The target is a Roadblock/LAMTOR2 domain-containing protein from a Nitrososphaerota archaeon.

Target sequence: MLFVNVVPENKDEFEILCDKVFKIDDKIRSCRVINNKGKLEAGGMREGLKALEDSKKDEMLFMELSLRVRMRHEFDEEFGAVEFSLSYRGKIIVVSFPMKDERVLLVTTERQVDLGKVPFEILKLLK

Starting nanobody, numbered sequentially along the chain: EVQLVESGGGLVQAGGSLRLSCVASGIIIRARRMAWYRQPPGNERDWVATIGAITIKYADSVKGRFTVSRDNAKNTLYLQMNSLEPEDTATYYCWDNARQIWGQGTLVTVSS

A model of the two together, with the target as the first chain:
Amino acid sequence: MLFVNVVPENKDEFEILCDKVFKIDDKIRSCRVINNKGKLEAGGMREGLKALEDSKKDEMLFMELSLRVRMRHEFDEEFGAVEFSLSYRGKIIVVSFPMKDERVLLVTTERQVDLGKVPFEILKLLK
Amino acid sequence: EVQLVESGGGLVQAGGSLRLSCVASGIIIRARRMAWYRQPPGNERDWVATIGAITIKYADSVKGRFTVSRDNAKNTLYLQMNSLEPEDTATYYCWDNARQIWGQGTLVTVSS
């Protein structure tokens, strides 16, 4: 076997999570689980969609979001923990959800998604 | 490294059946979101079917005729194609959505 040092993880759990997220709303473009090193562990784009960014920019985005999750604990005593963060962008919406072990659930949506509903439905899947 | 290798294509008469296989290496396909696409001669690539951890979806043009499935022990994705029509003639590709990796494709030709 060429792959030594692979530690078994419950990747099925993360793939199941992403599949459930996709079922919430057809305006969800992608759902990914990113580890603390900025590496993709599960999920991907919705079928039939073309990614807006190339793979190099994906790596930059994943690392940026992983770092932001680690840095956002500064005010946890005063404001409570961050449950999700949202960037409303010109072409898409980007929502990030901190997970256990410094993982991030990264979700992108069309701009027309129901913002009052969809992020909170995703949050329920994480509890 | 991730590789997807399709096989099972060939020439078949209209009304016939074929089973395509996509053997994956470098990833474990269990529960993973994967898809089949096809590219008719001289046309763009079209989505055919998606299999996720708990959902399966089909393009309208193939519903009821095609079935996507996987064998986790063999790390292999399948596309069972029944009631084939000349319009199904295409190169069929396996796709891993997470890595955005394509296989090499396998040609299916449906004769009338």
């Amino acid at each position: 076997m060429l792959f030594v040092n692979v530690v078994p993880e419950n990747k099925d759990e993360f793939e199941i999570l992403c599949d459930k997220v996709f079922k919430i709303d057809d305006k969800i473009r992608s759902c990914r689980v990113i580890n603390n090193k900025g590496k993709l562990e599960a999920g991907g784009m919705r079928e039939g969609l073309k990614a807006l960014e190339d793979s190099k920019k994906d790596e930059m985005l994943f690392m940026e979001l992983s770092l932001r999750v680690r840095m956002r604990h500064e005010f946890d005593e005063e404001f409570g923990a961050v449950e999700f963060s949202l960037s409303y962008r010109g072409k898409i919406i980007v929502v990030s959800f901190p997970m256990k072990d410094e993982r991030v659930l990264l979700v992108t949506t069309e701009r027309q998604v129901d913002l009052g509903k969809v992020p909170f439905e995703i949050l329920k899947l994480l509890k | 490294e991730v590789q997807l290798v399709e096989s099972g294509g060939g020439l078949v008469q209209a009304g016939g059946s074929l089973r395509l296989s996509c053997v994956a290496s470098g990833i474990i396909i269990r529960a993973r979101r994967m898809a089949w696409y096809r590219q008719p001669p001289g046309n763009e690539r079209d989505w055919v079917a998606t299999i996720g951890a708990i959902t399966i979806k089909y393009a309208d043009s193939v519903k009821g005729r095609f079935t996507v499935s996987r064998d986790n022990a063999k790390n292999t994705l399948y596309l069972q194609m029944n009631s084939l029509e000349p319009e199904d003639t295409a190169t069929y590709y396996c796709w891993d959505n997470a890595r955005q990796i394509w296989g090499q494709g396998t040609l299916v030709t449906v004769s009338s």

All structures and binding effects described here come from computational prediction, and none is an experimental measurement.

The first design makes the substitution G52A in the nanobody's CDR2, and computed binding goes up. Gly52 only grazes Asp19 on a target helix, whereas the alanine methyl group rests against it, probably filling a small gap. The binder's Asn97 also settles against target Gly44, although its residues 53 to 55 give up some contacts with Asp19. This design becomes the parent sequence.

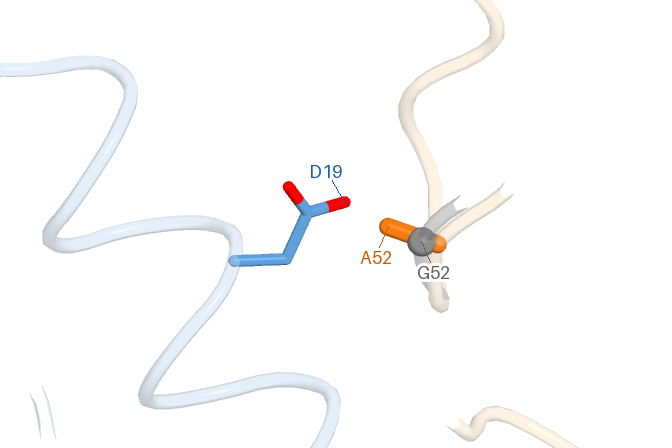
G52A beside target Asp19, with the old side chain in gray, the new one in orange and target residues in blue. Each close-up shows one of several predicted models, with close polar atoms joined by dashes; the text counts only contacts that most of the models share.

At the same position, A52T gives a predicted loss. Threonine keeps the contact with target Asp19 and adds a hydrogen bond, but the binder's Thr55 loses both its backbone and side-chain bonds to that aspartate. Neighboring Ala53 and Ile54 pick up contacts, evidently without compensating. The branched side chain may crowd a space better suited to a methyl group, so Ala52 stays.

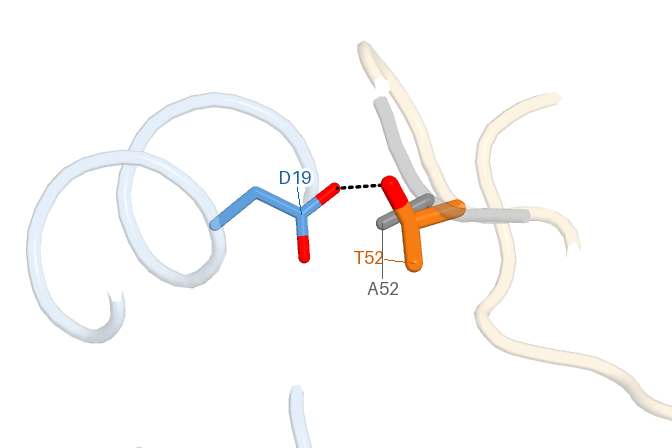
A52T shown with target Asp19.

With T50P, also in CDR2, computed binding is essentially unchanged. Proline lies against Glu47 in a target loop just as threonine does, suggesting that the hydroxyl matters little. A hydrogen bond from the binder's framework Tyr37 to the backbone of target Gly48 disappears at no apparent net cost. The parent sequence keeps Thr50.

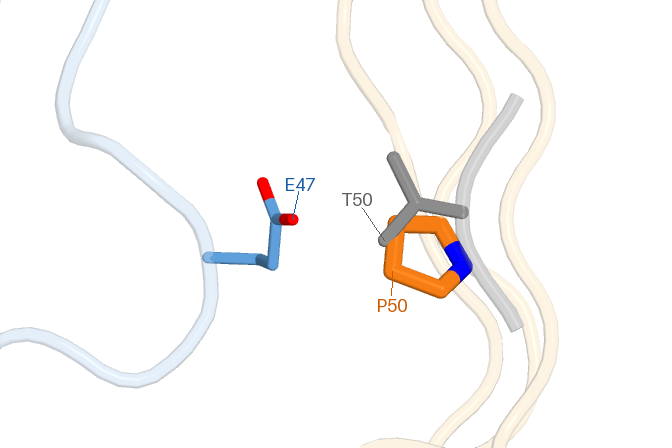
T50P shown with target Glu47.

R33T, in CDR1, makes a far poorer predicted binder. Arg33 forms salt bridges with target Asp19 and Glu47 and leans against Phe22, linking the helix to the loop. The short, neutral threonine only touches Glu47. New hydrogen bonds from the binder's Tyr37 and Ala53 do not make up the difference. Arginine's reach and charge seem valuable even with the target's positive Arg46 nearby, and it is retained.

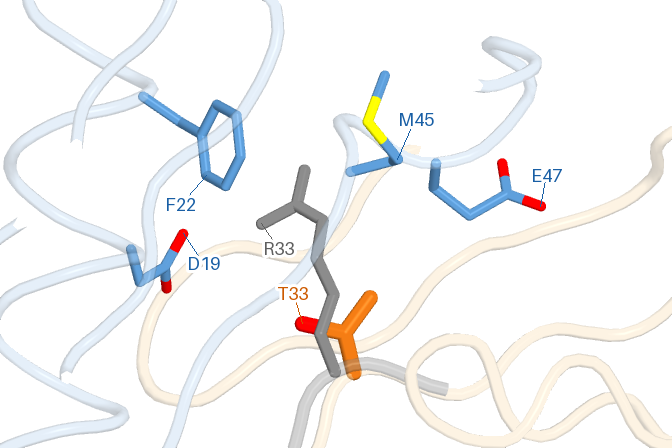
R33T among target Asp19, Phe22, Met45 and Glu47.

Computed binding goes down with A31H in CDR1. Ala31 sits against both Asp12 and Glu15 of the target helix, while histidine contacts only Asp12. The binder's Arg30 also loses its close packing with Asp12, and Ala53 loses Glu15. The ring is probably too bulky to let these loops lie flush against the helix, and the substitution is dropped.

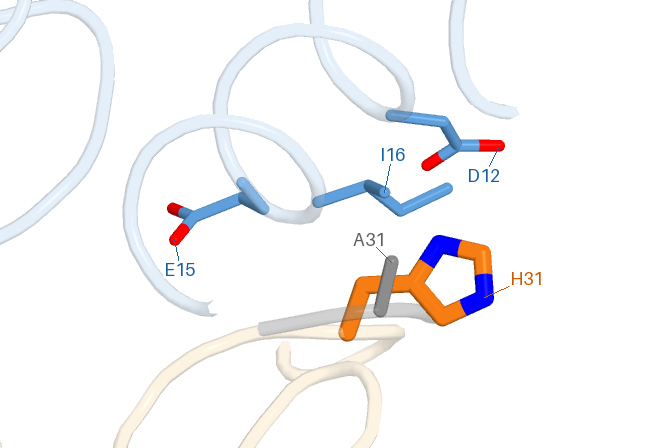
A31H beside target Asp12, Glu15 and Ile16.

The next design carries R33I and shows a large predicted loss. The model cannot place this nanobody on the target with confidence, so there are no new contacts to interpret. Like threonine, isoleucine is shorter than arginine and cannot form its salt bridges with target Asp19 and Glu47, which suggests that hydrophobic bulk is no replacement. Arg33 remains.

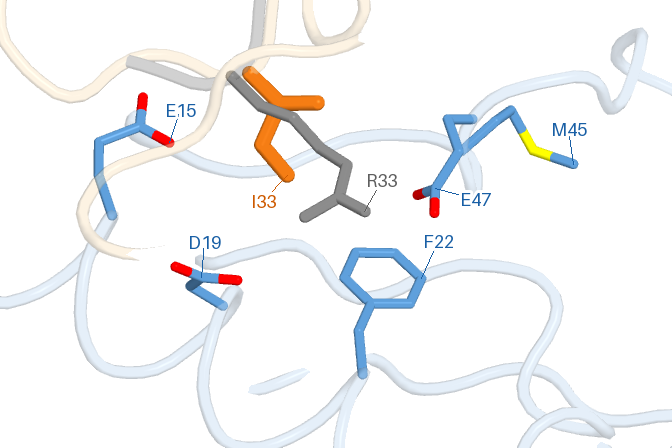
R33I with target Glu15, Asp19, Phe22, Met45 and Glu47.

In CDR3, N97Y is superior by the computed score. Asn97 hydrogen-bonds to the backbone of target Gly44 and Met45; tyrosine gives up those bonds and lies against both residues. A flat ring plausibly suits this stretch of loop, where glycine leaves the backbone exposed. The binder's Arg33 now bonds to the Met45 backbone, and Ala53 and Thr55 regain contacts with target Asp19, though Ala31 and Tyr37 each lose a contact. Tyr97 joins Ala52 in the parent sequence.

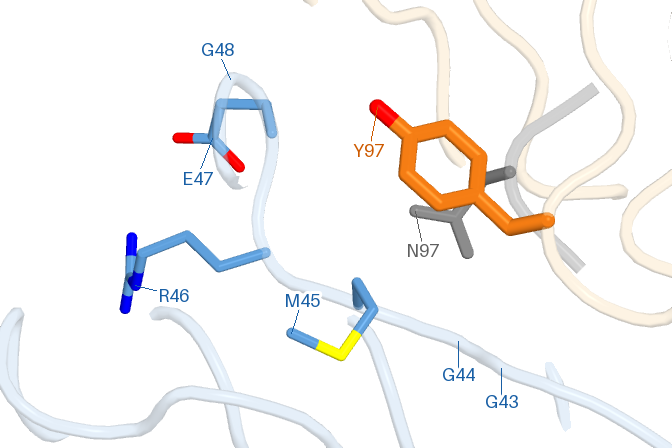
N97Y along the target segment from Gly43 to Gly48.

I28P, in CDR1, leaves computed binding about where it was. Isoleucine merely brushes target Pro8, and proline is just as lightly engaged with Glu9. The position appears to lie at the rim of the interface, where even a more rigid backbone makes little difference. The substitution is not adopted.

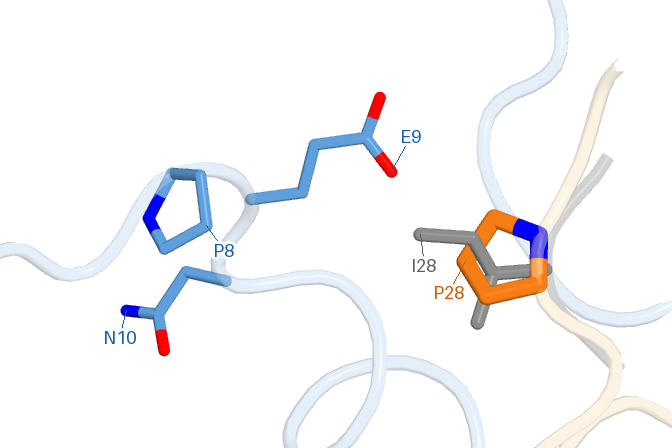
I28P near target Pro8, Glu9 and Asn10.

I28L likewise brings no clear predicted gain or loss. Leucine makes no lasting contact with the target, consistent with a peripheral position. Elsewhere, the binder's Ala98 comes against target Ala42, while Ala53 loses its backbone hydrogen bond to Asp19. Ile28 stays in the parent sequence.

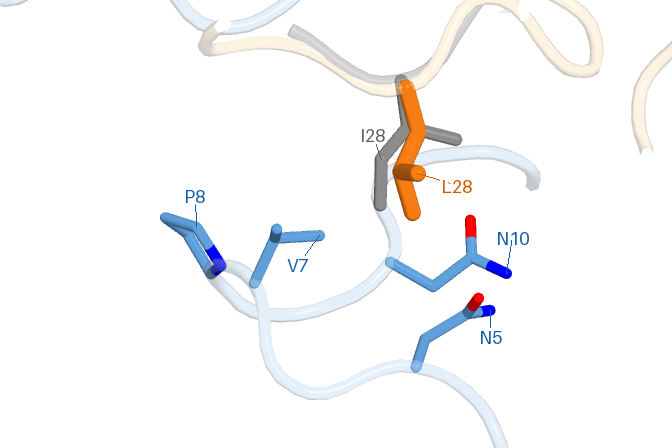
I28L near target Asn5, Val7, Pro8 and Asn10.

The design with A98I in CDR3 is a better predicted binder. Alanine reaches only Leu40 of the target loop, but isoleucine extends across Leu40, Glu41 and Ala42. The larger nonpolar side chain probably buries more of this partly hydrophobic patch, next to the stretch that the binder's Tyr97 covers. The parent sequence now carries Ala52, Tyr97 and Ile98.

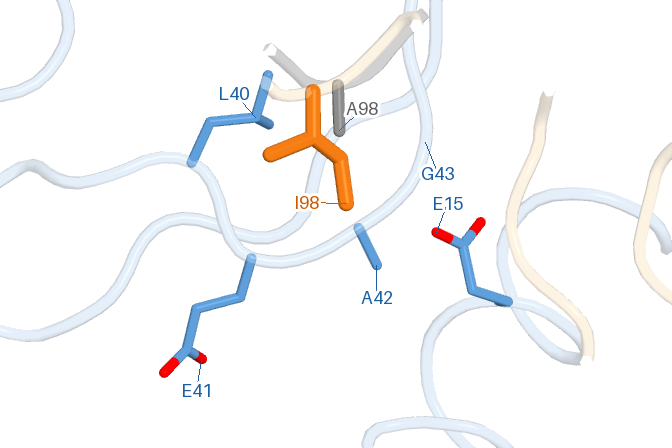
A98I with target Glu15 and the loop from Leu40 to Gly43.

Computed binding goes down sharply with R30L in CDR1. Arg30 lies against target Asp12 and forms a salt bridge with it, which leucine cannot do. The nanobody is modelled in a different pose, with Leu30 touching target Leu67 and its backbone hydrogen-bonded to Arg70. The charge pair therefore seems to help hold the original orientation, and Arg30 is kept.

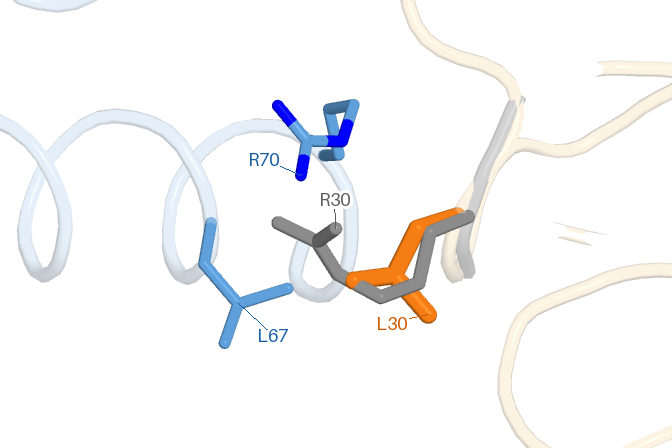
R30L with target Leu67 and Arg70, the old binder overlaid on the new pose.

R30K is level with the parent sequence by the computed score. Lysine preserves both the close contact and the salt bridge with target Asp12. Taken with the leucine result, this suggests that the position needs a long, positively charged side chain, but not specifically the guanidinium group of arginine. With no advantage from lysine, Arg30 stays.

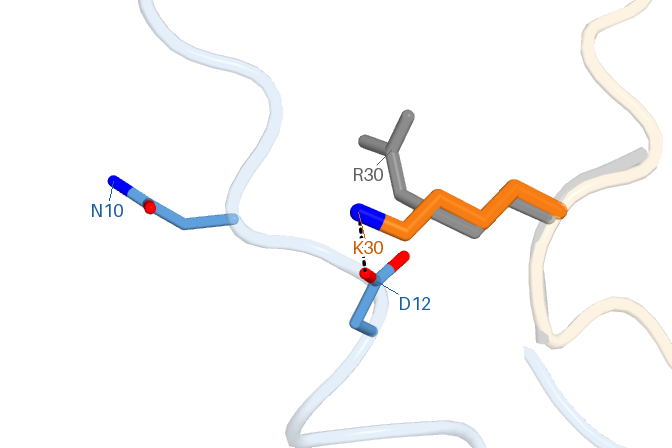
R30K beside target Asn10 and Asp12.

Back in CDR2, T55S has no appreciable effect on computed binding. Serine keeps the backbone and side-chain hydrogen bonds to target Asp19, but lacks threonine's packing against Asp19 and Lys23. The hydrogen bonds thus appear to matter more than the methyl group. The parent sequence retains Thr55.

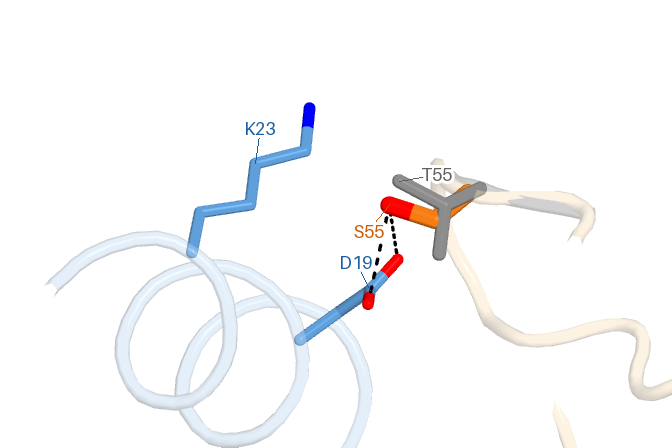
T55S beside target Asp19 and Lys23.

Next door, I54L makes an equally good predicted binder. Both residues hydrogen-bond to target Asp19 through their backbone and rest against Lys20, and leucine adds a side-chain contact with Asp19. The backbone bond is available to either isomer, and the branching pattern seems unimportant on this part of the helix. Ile54 is left in place.

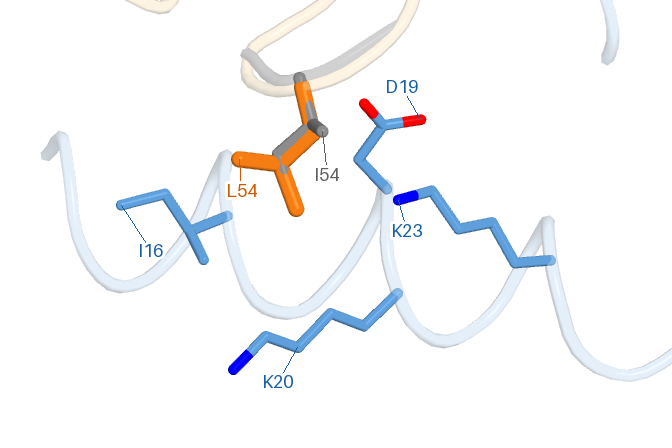
I54L among target Ile16, Asp19, Lys20 and Lys23.

Y97V in CDR3 produces a large predicted loss. Tyrosine covers target Gly44 and Met45, whereas valine makes only glancing contact with Gly43 and Gly44. The binder's Ala52 also comes away from target Asp19. Valine offers neither the backbone hydrogen bonds of the earlier asparagine nor the broad face of tyrosine, so it probably leaves this loop poorly engaged. Tyr97 is retained.

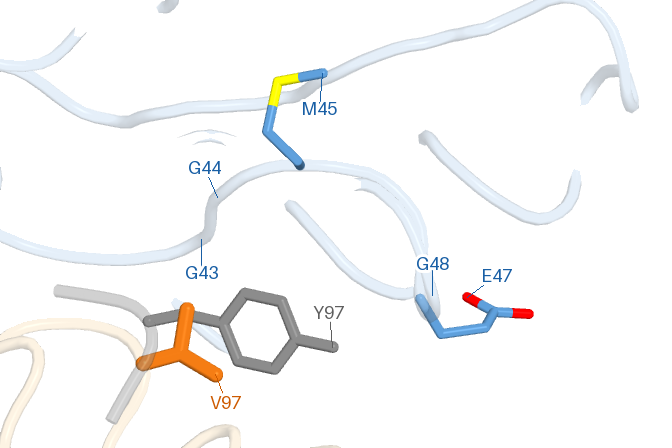
Y97V with target Gly43, Gly44, Met45, Glu47 and Gly48.

The design with I98M is inferior by the computed score. Methionine touches the same target residues as isoleucine, Leu40, Glu41 and Ala42, so its own contacts do not explain the result. Nearby, the binder's Tyr97 trades target Gly44 for Glu47, Arg33 loses Gly43, and Thr50 loses Glu47. The longer, more flexible side chain may unsettle the fit along the loop, and Ile98 stays.

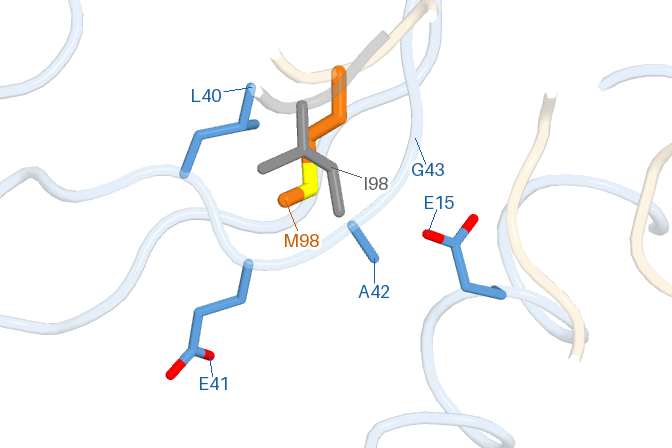
I98M with target Glu15 and the loop from Leu40 to Gly43.

With R32P in CDR1, computed binding goes down a long way. Arg32 hardly reaches target Glu15, and proline actually sits more closely against it. However, the binder's Arg30 and Ala31 lose their packing with target Asp12, and Arg33 leaves Phe22, although it gains salt bridges with Glu15 and Asp19. Proline restricts the backbone and probably distorts the loop that carries these residues. Arg32 is kept.

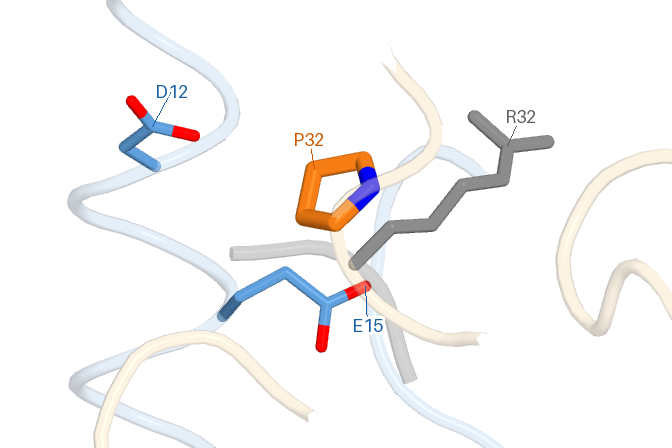
R32P beside target Asp12 and Glu15.

The best design overall combines G52A, N97Y and A98I. It is a far better predicted binder than the starting nanobody, and its interface is modelled with confidence.

Final sequence: EVQLVESGGGLVQAGGSLRLSCVASGIIIRARRMAWYRQPPGNERDWVATIAAITIKYADSVKGRFTVSRDNAKNTLYLQMNSLEPEDTATYYCWDYIRQIWGQGTLVTVSS

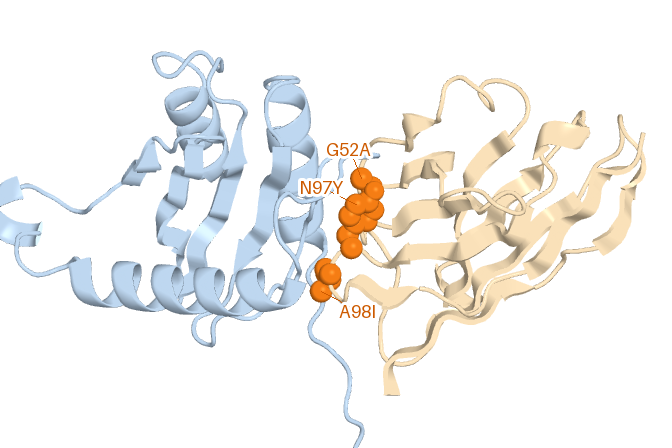
The final complex, with the target in pale blue, the binder in pale orange and the side chains that differ from the start as orange spheres.

Against this target, the predictions favor a binder that spans the acidic helix from Asp12 to Lys23 and the loop from Leu40 to Gly48. Two positive charges in CDR1 appear central. Position 30 takes arginine or lysine to pair with target Asp12. Position 33 favors arginine, which in the final design touches target Phe22 and Gly43, bonds to the Met45 backbone and pairs with Glu47. The binder's Trp47, Thr50 and Lys57 also surround Glu47, though only Thr50 is varied here.

Along the helix, the predictions favor a small residue at binder position 31, alanine at 52, isoleucine or leucine at 54, and threonine or serine at 55, with the last two positions hydrogen-bonding to target Asp19. On the loop, they favor the broad ring of tyrosine at 97 over target Gly44 and Met45, and a branched hydrophobic residue, isoleucine, at 98 against Leu40 to Ala42. Binder positions 28 and 50 tolerate the substitutions tried. The changes to avoid, on these predictions, are removing the charge at 30 or 33, adding bulk beyond alanine at 31 or 52, placing proline at 32, shrinking 97 to valine, and putting flexible methionine at 98.